# Side-chain swaps in an antibody Fv against an immunity protein 35 domain

Target, an immunity protein 35 domain-containing protein from Betaproteobacteria (possibly a single domain of it): MTLDLSAAKRLALEYLAEQQAQPGGVPCAIVDSRVVEDNEGWYFAYQSVEFLTTGDINASLVGNWPVFVSRDGLRVGPRRPDKLR

Starting antibody Fv: VH: DVQLQESGPSLVKPSQTLSLTCSVTGDSISNGLWSWIRKFPGNRLEYMGYVYTEEVIYYNPSLKSRISITRDTSKNQYYLDLNSVTTEDTATYYCANLKLPYWGQGTLVTVSA VL: DIVLTQSPATLSVTPGNSVSLSCRASQSVSNYLHWYQQKSHESPRLLIKFASTRESGIPSRFSGSGSGTDFTLSINSVETEDFGMYFCQQSKTLPLTFGGGTKLEIK

Predicted complex (target, then binder):
């Protein structure tokens, strides 16, 4: 089974929701203009909702790798793409 | 070992657009907030704004109608355009990432007829 | 905009003596206050972040204190390489703002 972008994004959002619910987690959103794709799947860059809505530099995340989603949806988690956007 | 280097003209005439380039080596500009800051004669520093992505940009309200900050991730560069300059825009211009932090060496731009 | 007022404007000191530089904010910046050193023809160098945390590689003779509106940079036993301009900068509220600077010069 092969996902489309919409289904892959849904899995990435589910992953982010699980991470946000943990102690110290913050609400995050996918930055759509930074999403990249290769032959293995999609890489969903994300950032804190507070930074995206307020521009507050203190709220920005650094060093967070995108959420990778494989084309079959069986691999979901942090992974650095070969090329960043 | 991250380095930032400003480039562009050192002399601009009033009413023209001041355009500068920041070249970044040692890290990708796709991650982070990339800023422009200027230092006037008399040592007054002014934060001009940042670019994070094409949709997430901040401009100092004092400059909002005149300023544009853009980036080109394929060249690993980001840019300042300041429209309609006057002699009051004479300053040393710095590119910087204040979170890491790194500053360029600065470039003096003189606005004179 | 948050105004940062630095005093004194110029501070003359003999090497080996200690000094304190003041930065006062027009409204609370909590601990989002940072200190930079800038020597002639150089870019600013971060010394102290978040009021009191020394940046990596900065000598221990530099220390910062304060919170809210009233901040101090202390330099114990000033060395000849310490002469130059010192700026405070707040990151609590956009636009980020800087103080007018204190010039540290040899007496």
């Amino acid at each position: 089974m092969t996902l489309d972008l919409s289904a892959a994004k849904r899995l990435a959002l589910e992953y982010l929701a699980e991470q946000q619910a943990q102690p110290g987690g913050v609400p995050c959103a996918i930055v759509d203009s930074r999403v990249v794709e290769d032959n293995e799947g999609w890489y969903f860059a994300y950032q804190s909702v507070e930074f995206l809505t307020t521009g507050d530099i203190n709220a920005s995340l650094v060093g967070n790798w995108p959420v990778f989603v494989s084309r079959d949806g069986l691999r979901v988690g942090p992974r650095r793409p070969d090329k960043l956007r | 070992d991250v380095q930032l280097q400003e480039s562009g003209p050192s002399l601009v005439k009033p009413s023209q657009t001041l355009s500068l380039t920041c070249s970044v080596t040692g890290d990708s500009i796709s991650n982070g907030l990339w800023s422009w800051i200027r230092k006037f004669p008399g040592n007054r520093l002014e934060y001009m704004g940042y670019v994070y992505t094409e949709e997430v940009i901040y401009y100092n309200p004092s400059l909002k109608s005149r300023i544009s900050i853009t980036r080109d991730t394929s060249k690993n560069q980001y840019y300042l355009d300041l429209n309609s300059v006057t002699t009051e825009d004479t300053a040393t211009y710095y590119c910087a990432n204040l979170k890491l932090p790194y500053w360029g060496q600065g470039t003096l731009v003189t606005v004179s007829a | 905009d948050i105004v940062l007022t630095q005093s004194p404007a110029t501070l003359s000191v003999t090497p080996g003596n200690s000094v304190s530089l003041s930065c006062r904010a027009s409204q609370s910046v909590s601990n989002y206050l940072h200190w930079y050193q800038q020597k002639s023809h150089e870019s600013p160098r971060l010394l102290i972040k978040f009021a009191s945390t020394r940046e990596s590689g900065i000598p221990s003779r530099f220390s910062g204190s304060g919170s809210g509106t009233d901040f101090t940079l202390s330099i114990n036993s000033v060395e000849t390489e310490d002469f130059g301009m010192y700026f405070c900068q707040q990151s609590k509220t956009l636009p980020l703002t800087f103080g007018g600077g204190t010039k540290l010069e040899i007496k």

The site centred on a hydrophobic patch formed by target Phe51 and Ile57, both in helical segments. Heavy Leu33 and Tyr50 covered this patch, assisted by heavy Tyr52 and Val56 and light Leu96. On one flank, target Arg34 met CDR-H1 and CDR-H2; on the other, target Asn58 met the light chain.

Residues were numbered sequentially along each chain, not by an antibody scheme. Each round made one swap in the template, the best design up to that point, and was judged against it. All structures and effects described here were predicted by computation, and none was tested in an experiment.

Round 1. Heavy Leu33Phe, in CDR-H1, was predicted to diminish binding sharply. The leucine had rested against target Phe51 and Ile57, at the heart of the site, whereas the variant could not be placed reliably on the target. Phenylalanine preserved the hydrophobic character, so its larger, rigid ring was probably a poor fit for the space.

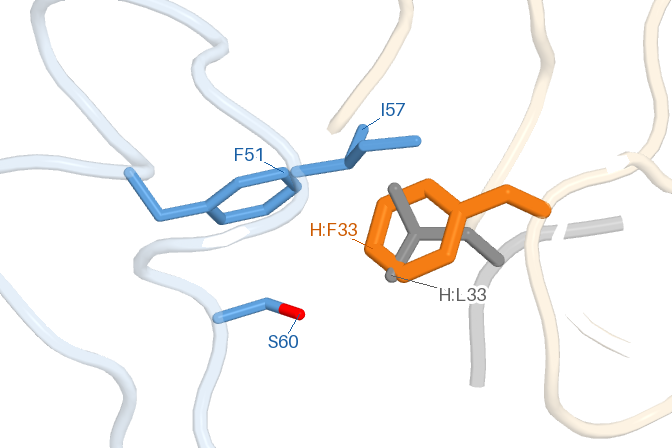
Heavy Leu33Phe, with the old side chain in gray, the new one in orange, and target Phe51, Ile57 and Ser60 in blue. Each close-up shows one of several predicted models, with close polar atoms joined by dashes; only those that persist from model to model count as bonds in the text.

Round 2. Heavy Tyr52Leu, in CDR-H2, gave a much poorer predicted binder. The tyrosine had hydrogen-bonded to target Arg34 while lying against target Gln47 and Phe51. No dependable binding arrangement emerged with leucine, which had neither a hydroxyl nor a flat ring and presumably could not serve both the polar and the aromatic neighbours.

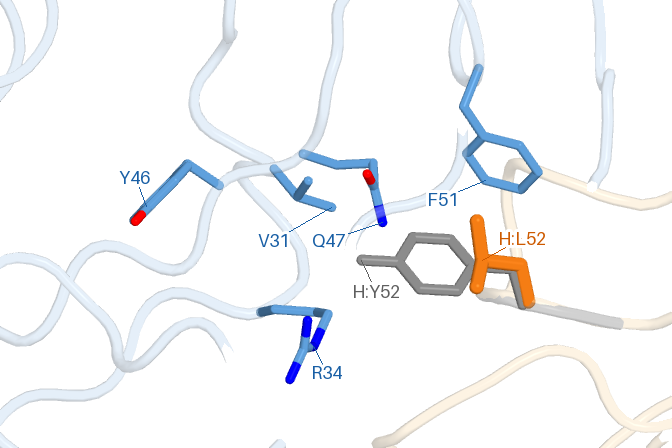
Heavy Tyr52Leu, superimposed on the earlier design's pose, with target Val31, Arg34, Tyr46, Gln47 and Phe51.

Round 3. With heavy Ser30Asp, in CDR-H1, predicted binding was weaker. The backbone hydrogen bond to target Arg34 survived, and the aspartate formed a salt bridge with target Lys83, but the serine's contacts with target Leu84 and Arg85 disappeared. The new charge pair may not have repaid the lost packing and the cost of drawing a carboxylate out of water.

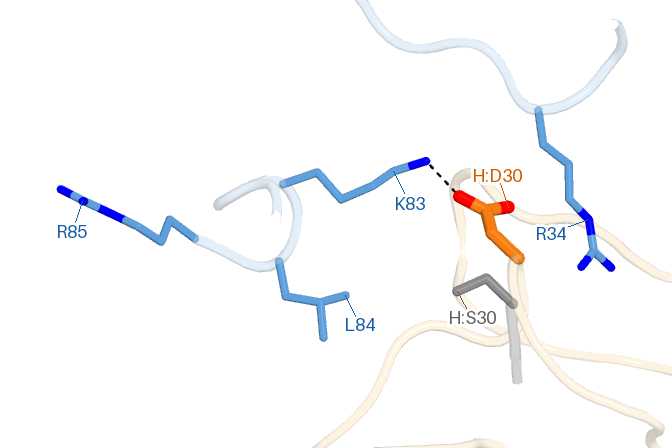
Heavy Ser30Asp with target Arg34, Lys83, Leu84 and Arg85.

Round 4. Heavy Gly32Phe, also in CDR-H1, was predicted to boost binding. The glycine had made no consistent contact, whereas the phenylalanine reached Val62 and Gly63 in a target loop. A salt bridge also appeared between heavy Asp27 and target Arg80. The ring plausibly helped by covering unused nonpolar surface without replacing an existing contact. This variant became the template.

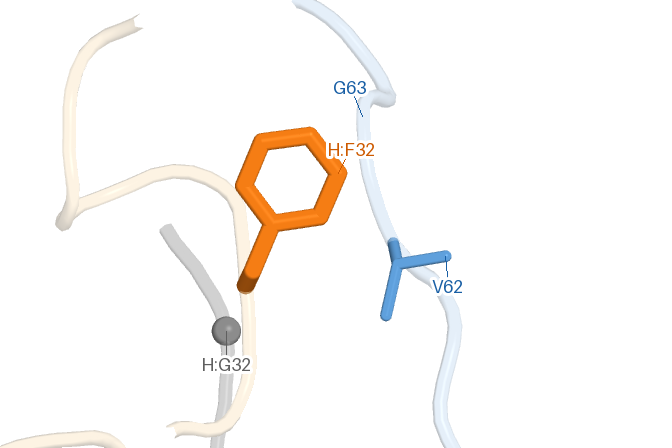
Heavy Gly32Phe with target Val62 and Gly63.

Round 5. Light Ser91Asp, in CDR-L3, made predicted binding far weaker. Both residues hydrogen-bonded to target Asn58 through backbone and side chain alike, so the contacts did not explain the loss. One possibility was the cost of partly burying a negative charge beside a neutral partner.

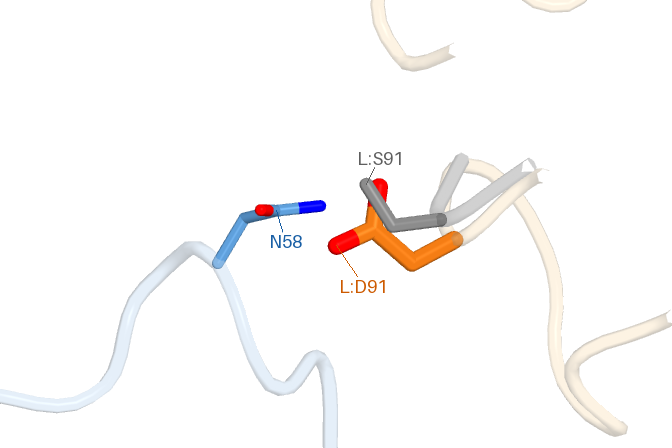
Light Ser91Asp with target Asn58.

Round 6. Heavy Tyr52Leu, now made in the template carrying heavy Phe32, again yielded a far poorer predicted binder. Here the tyrosine had hydrogen-bonded to both target Arg34 and Gln47 and pressed against target Gln47 and Phe51. The leucine variant had no trustworthy modelled complex, suggesting that the added CDR-H1 contacts could not stand in for these.

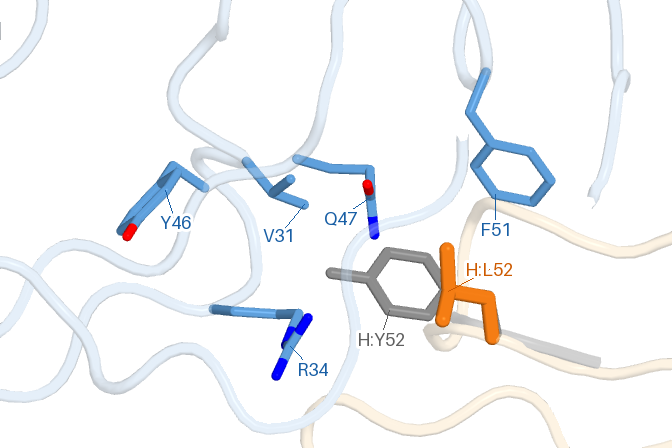
Heavy Tyr52Leu with target Val31, Arg34, Tyr46, Gln47 and Phe51.

Round 7. Heavy Thr53Trp, in CDR-H2, was predicted to diminish binding greatly. The threonine had touched only target Arg34, while the tryptophan also spread over target Val31, Ala45 and Gln47. Heavy Asn31 gained a hydrogen bond to the backbone of target Asn64, and heavy Glu54 a salt bridge with target Arg34. However, that arginine lost its hydrogen bonds to heavy Tyr52 and the heavy Ser30 backbone. The bulky indole may have forced a strained arrangement that the extra contacts could not offset.

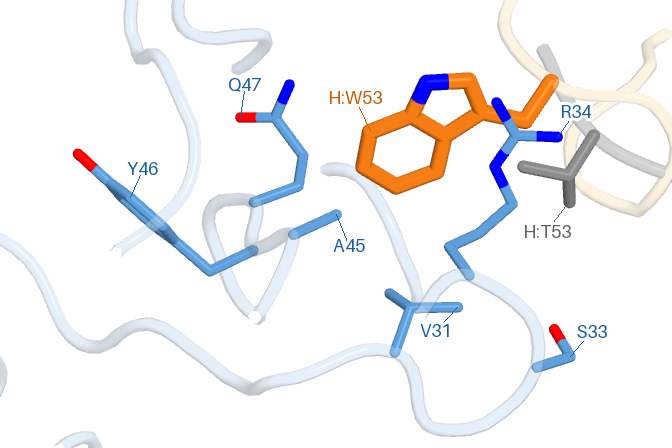
Heavy Thr53Trp with target Val31, Ser33, Arg34, Ala45, Tyr46 and Gln47.

Round 8. After light Tyr32His, in CDR-L1, predicted binding was much weaker. The tyrosine had lain against target Asn58, and with histidine the position of the Fv became uncertain. The smaller, more polar ring may have given the asparagine too little surface to rest on.

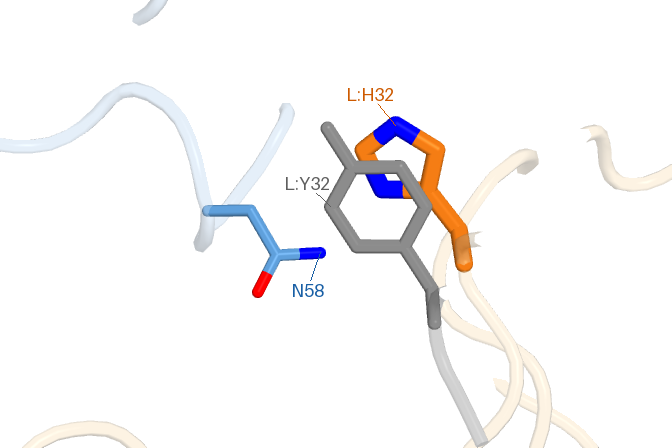
Light Tyr32His with target Asn58.

Round 9. Heavy Lys99Phe, in CDR-H3, produced a much poorer predicted binder. The lysine had leaned on target Ile57 and hydrogen-bonded to the backbones of target Ile57 and Ser60, as well as to the side chain of the latter. The variant could not be modelled with confidence on the target. A phenyl ring offered no hydrogen-bond donor, which probably left these polar groups unsatisfied.

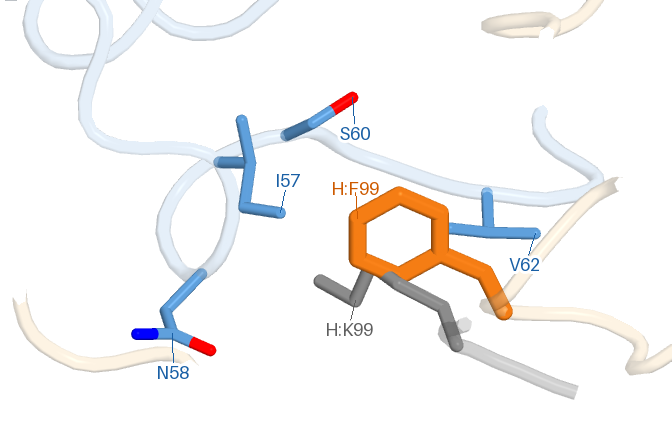
Heavy Lys99Phe with target Ile57, Asn58, Ser60 and Val62.

Round 10. Heavy Tyr52Phe was predicted to diminish binding severely. The swap kept the ring and removed only the hydroxyl that had bonded to target Arg34 and Gln47, yet no reliable complex resulted. In this template, aromatic packing alone appeared insufficient at heavy position 52.

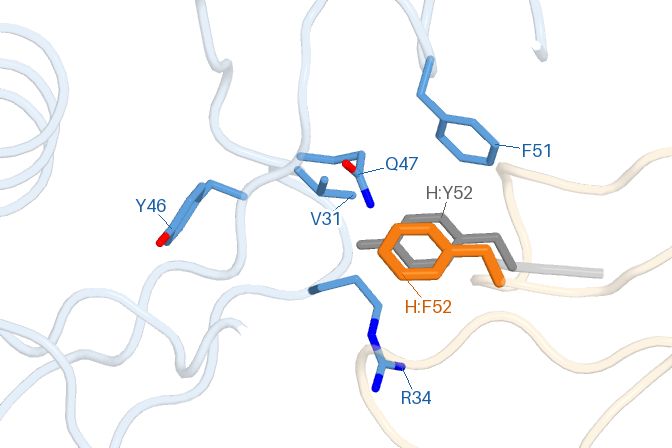
Heavy Tyr52Phe with target Val31, Arg34, Tyr46, Gln47 and Phe51.

Round 11. With heavy Ser30Pro, predicted binding was stronger. The serine had bonded through its backbone to target Arg34, and had both touched target Leu84 and Arg85 and bonded to their backbones. The proline instead nestled among target Gly63, Asn64, Trp65 and Leu84, with a backbone-to-backbone hydrogen bond to the glycine. Nearby, heavy Ser28 met target Leu84, and heavy Asn31 bonded to target Asn64 and the target Tyr46 backbone. In exchange, heavy Asp27 lost its salt bridge with target Arg80, heavy Phe32 left target Val62, and the heavy Tyr52 side chain no longer bonded to target Arg34. Proline's rigid, nonpolar ring may have seated CDR-H1 in a way that neither serine nor aspartate favored. This variant, retaining heavy Phe32, became the template.

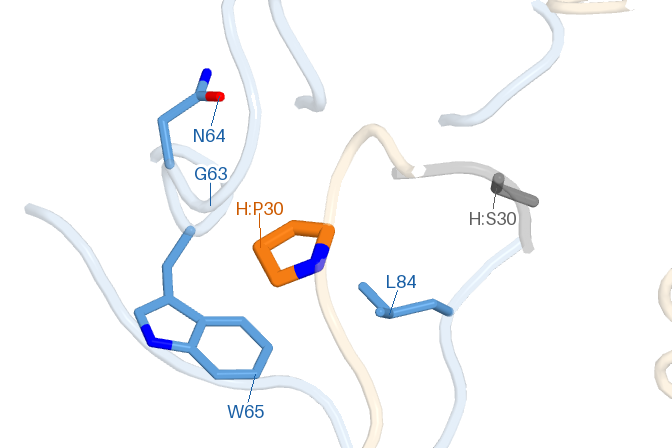
Heavy Ser30Pro, with the old binder superimposed on the new pose, beside target Gly63, Asn64, Trp65 and Leu84.

Round 12. Heavy Val56His, in CDR-H2, left predicted binding about the same. The valine's contact with target Phe51 gave way to a histidine contact with target Leu52, and heavy Thr53 came to rest on target Arg34. The exchange seemed roughly even, and the template was kept.

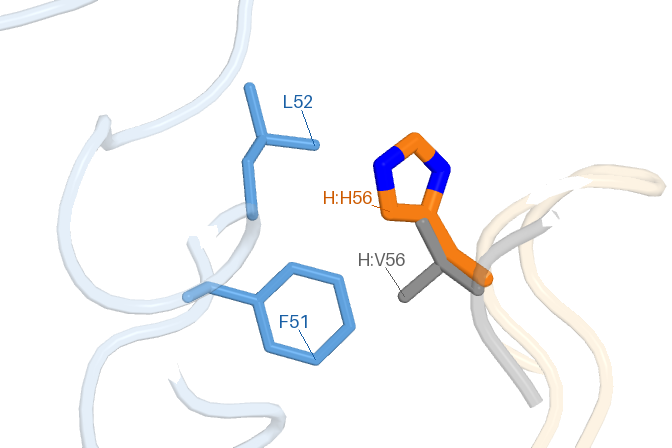
Heavy Val56His with target Phe51 and Leu52.

Round 13. Heavy Tyr52Met was a far poorer predicted binder. In this template the tyrosine had fitted among target Val31, Arg34, Gln47, Phe51 and Leu52, with its backbone bonded to the arginine. Methionine only grazed target Arg34, Gln47 and Phe51. Although heavy Thr53 gained contact with target Arg34, heavy Tyr50 lost both its bond to the target Gly55 backbone and its contact with target Ile57. The broad ring therefore seemed to support neighbouring contacts in a way that a slender, flexible chain could not.

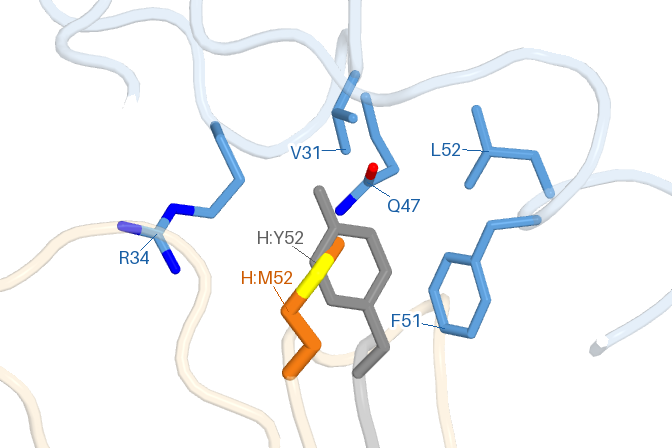
Heavy Tyr52Met with target Val31, Arg34, Gln47, Phe51 and Leu52.

Round 14. Heavy Val56Ile had little effect on predicted binding. The isoleucine kept the contact with target Phe51 and extended to target Leu52, but heavy Tyr52 lost its own contact with that leucine. Packing was apparently redistributed with no net gain, and the valine stayed.

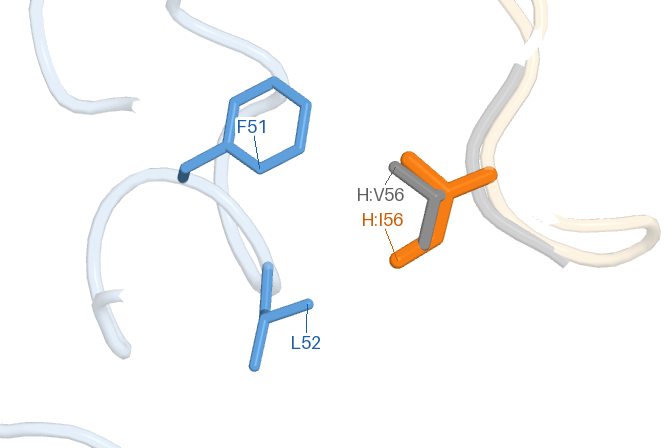
Heavy Val56Ile with target Phe51 and Leu52.

Round 15. With light Ser91Thr, predicted binding was essentially unchanged. The threonine kept the backbone hydrogen bond to target Asn58 but lacked the serine's side-chain bond. Since aspartate had kept both and fared much worse, a small, neutral residue seemed to matter more than that second bond. The swap was not carried forward.

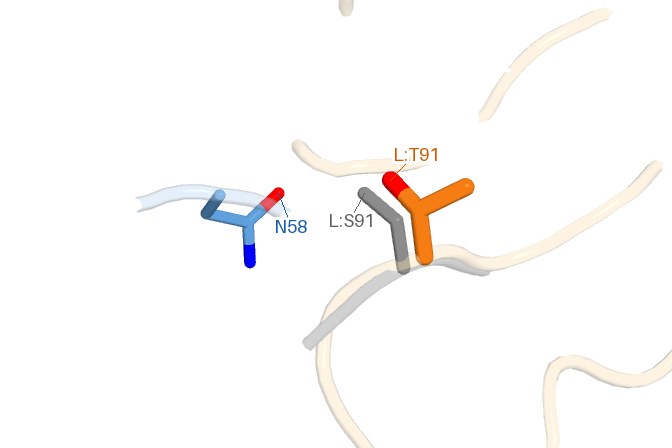
Light Ser91Thr with target Asn58.

The best design was the template from round 11, which carried heavy Gly32Phe and Ser30Pro and was a far better predicted binder than the starting Fv.

Final sequence: VH: DVQLQESGPSLVKPSQTLSLTCSVTGDSIPNFLWSWIRKFPGNRLEYMGYVYTEEVIYYNPSLKSRISITRDTSKNQYYLDLNSVTTEDTATYYCANLKLPYWGQGTLVTVSA VL: DIVLTQSPATLSVTPGNSVSLSCRASQSVSNYLHWYQQKSHESPRLLIKFASTRESGIPSRFSGSGSGTDFTLSINSVETEDFGMYFCQQSKTLPLTFGGGTKLEIK

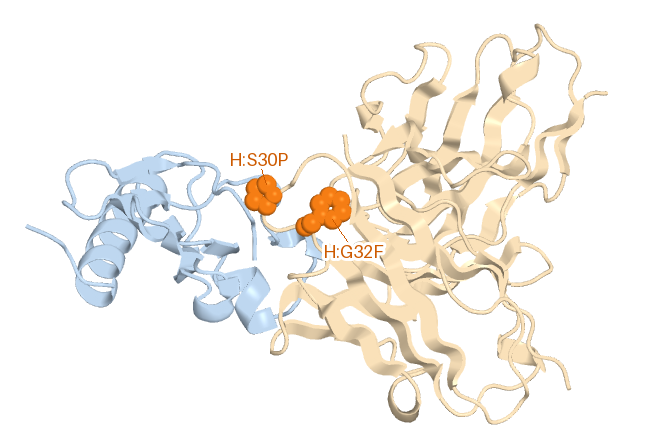
The whole final complex, with the target in pale blue, the binder in pale orange, and the side chains from heavy Ser30Pro and Gly32Phe as orange spheres.

Overall, the predictions favored a closely fitted hydrophobic cover over target Phe51 and Ile57, with leucine preferred to phenylalanine at heavy 33. Heavy Tyr50 and light Leu96 contributed to it but were never varied. Around this core, the predictions favored tyrosine at heavy 52 against target Arg34, Gln47 and Phe51, and lysine at heavy 99 as a hydrogen-bond donor to the target backbone from Ile57 to Ser60. Target Asn58 was best served by tyrosine at light 32 and a small, neutral serine or threonine at light 91.

The predicted gains came from bringing CDR-H1 onto the target loop from Val62 to Trp65, with phenylalanine at heavy 32 and proline at heavy 30, although the phenylalanine made no steady contact in the final complex. Heavy 56 accepted valine, isoleucine or histidine about equally. The predictions disfavored bulky aromatics at heavy 33, 53 and 99, aspartate at heavy 30 or light 91, histidine at light 32, and every tested replacement of heavy Tyr52, even phenylalanine.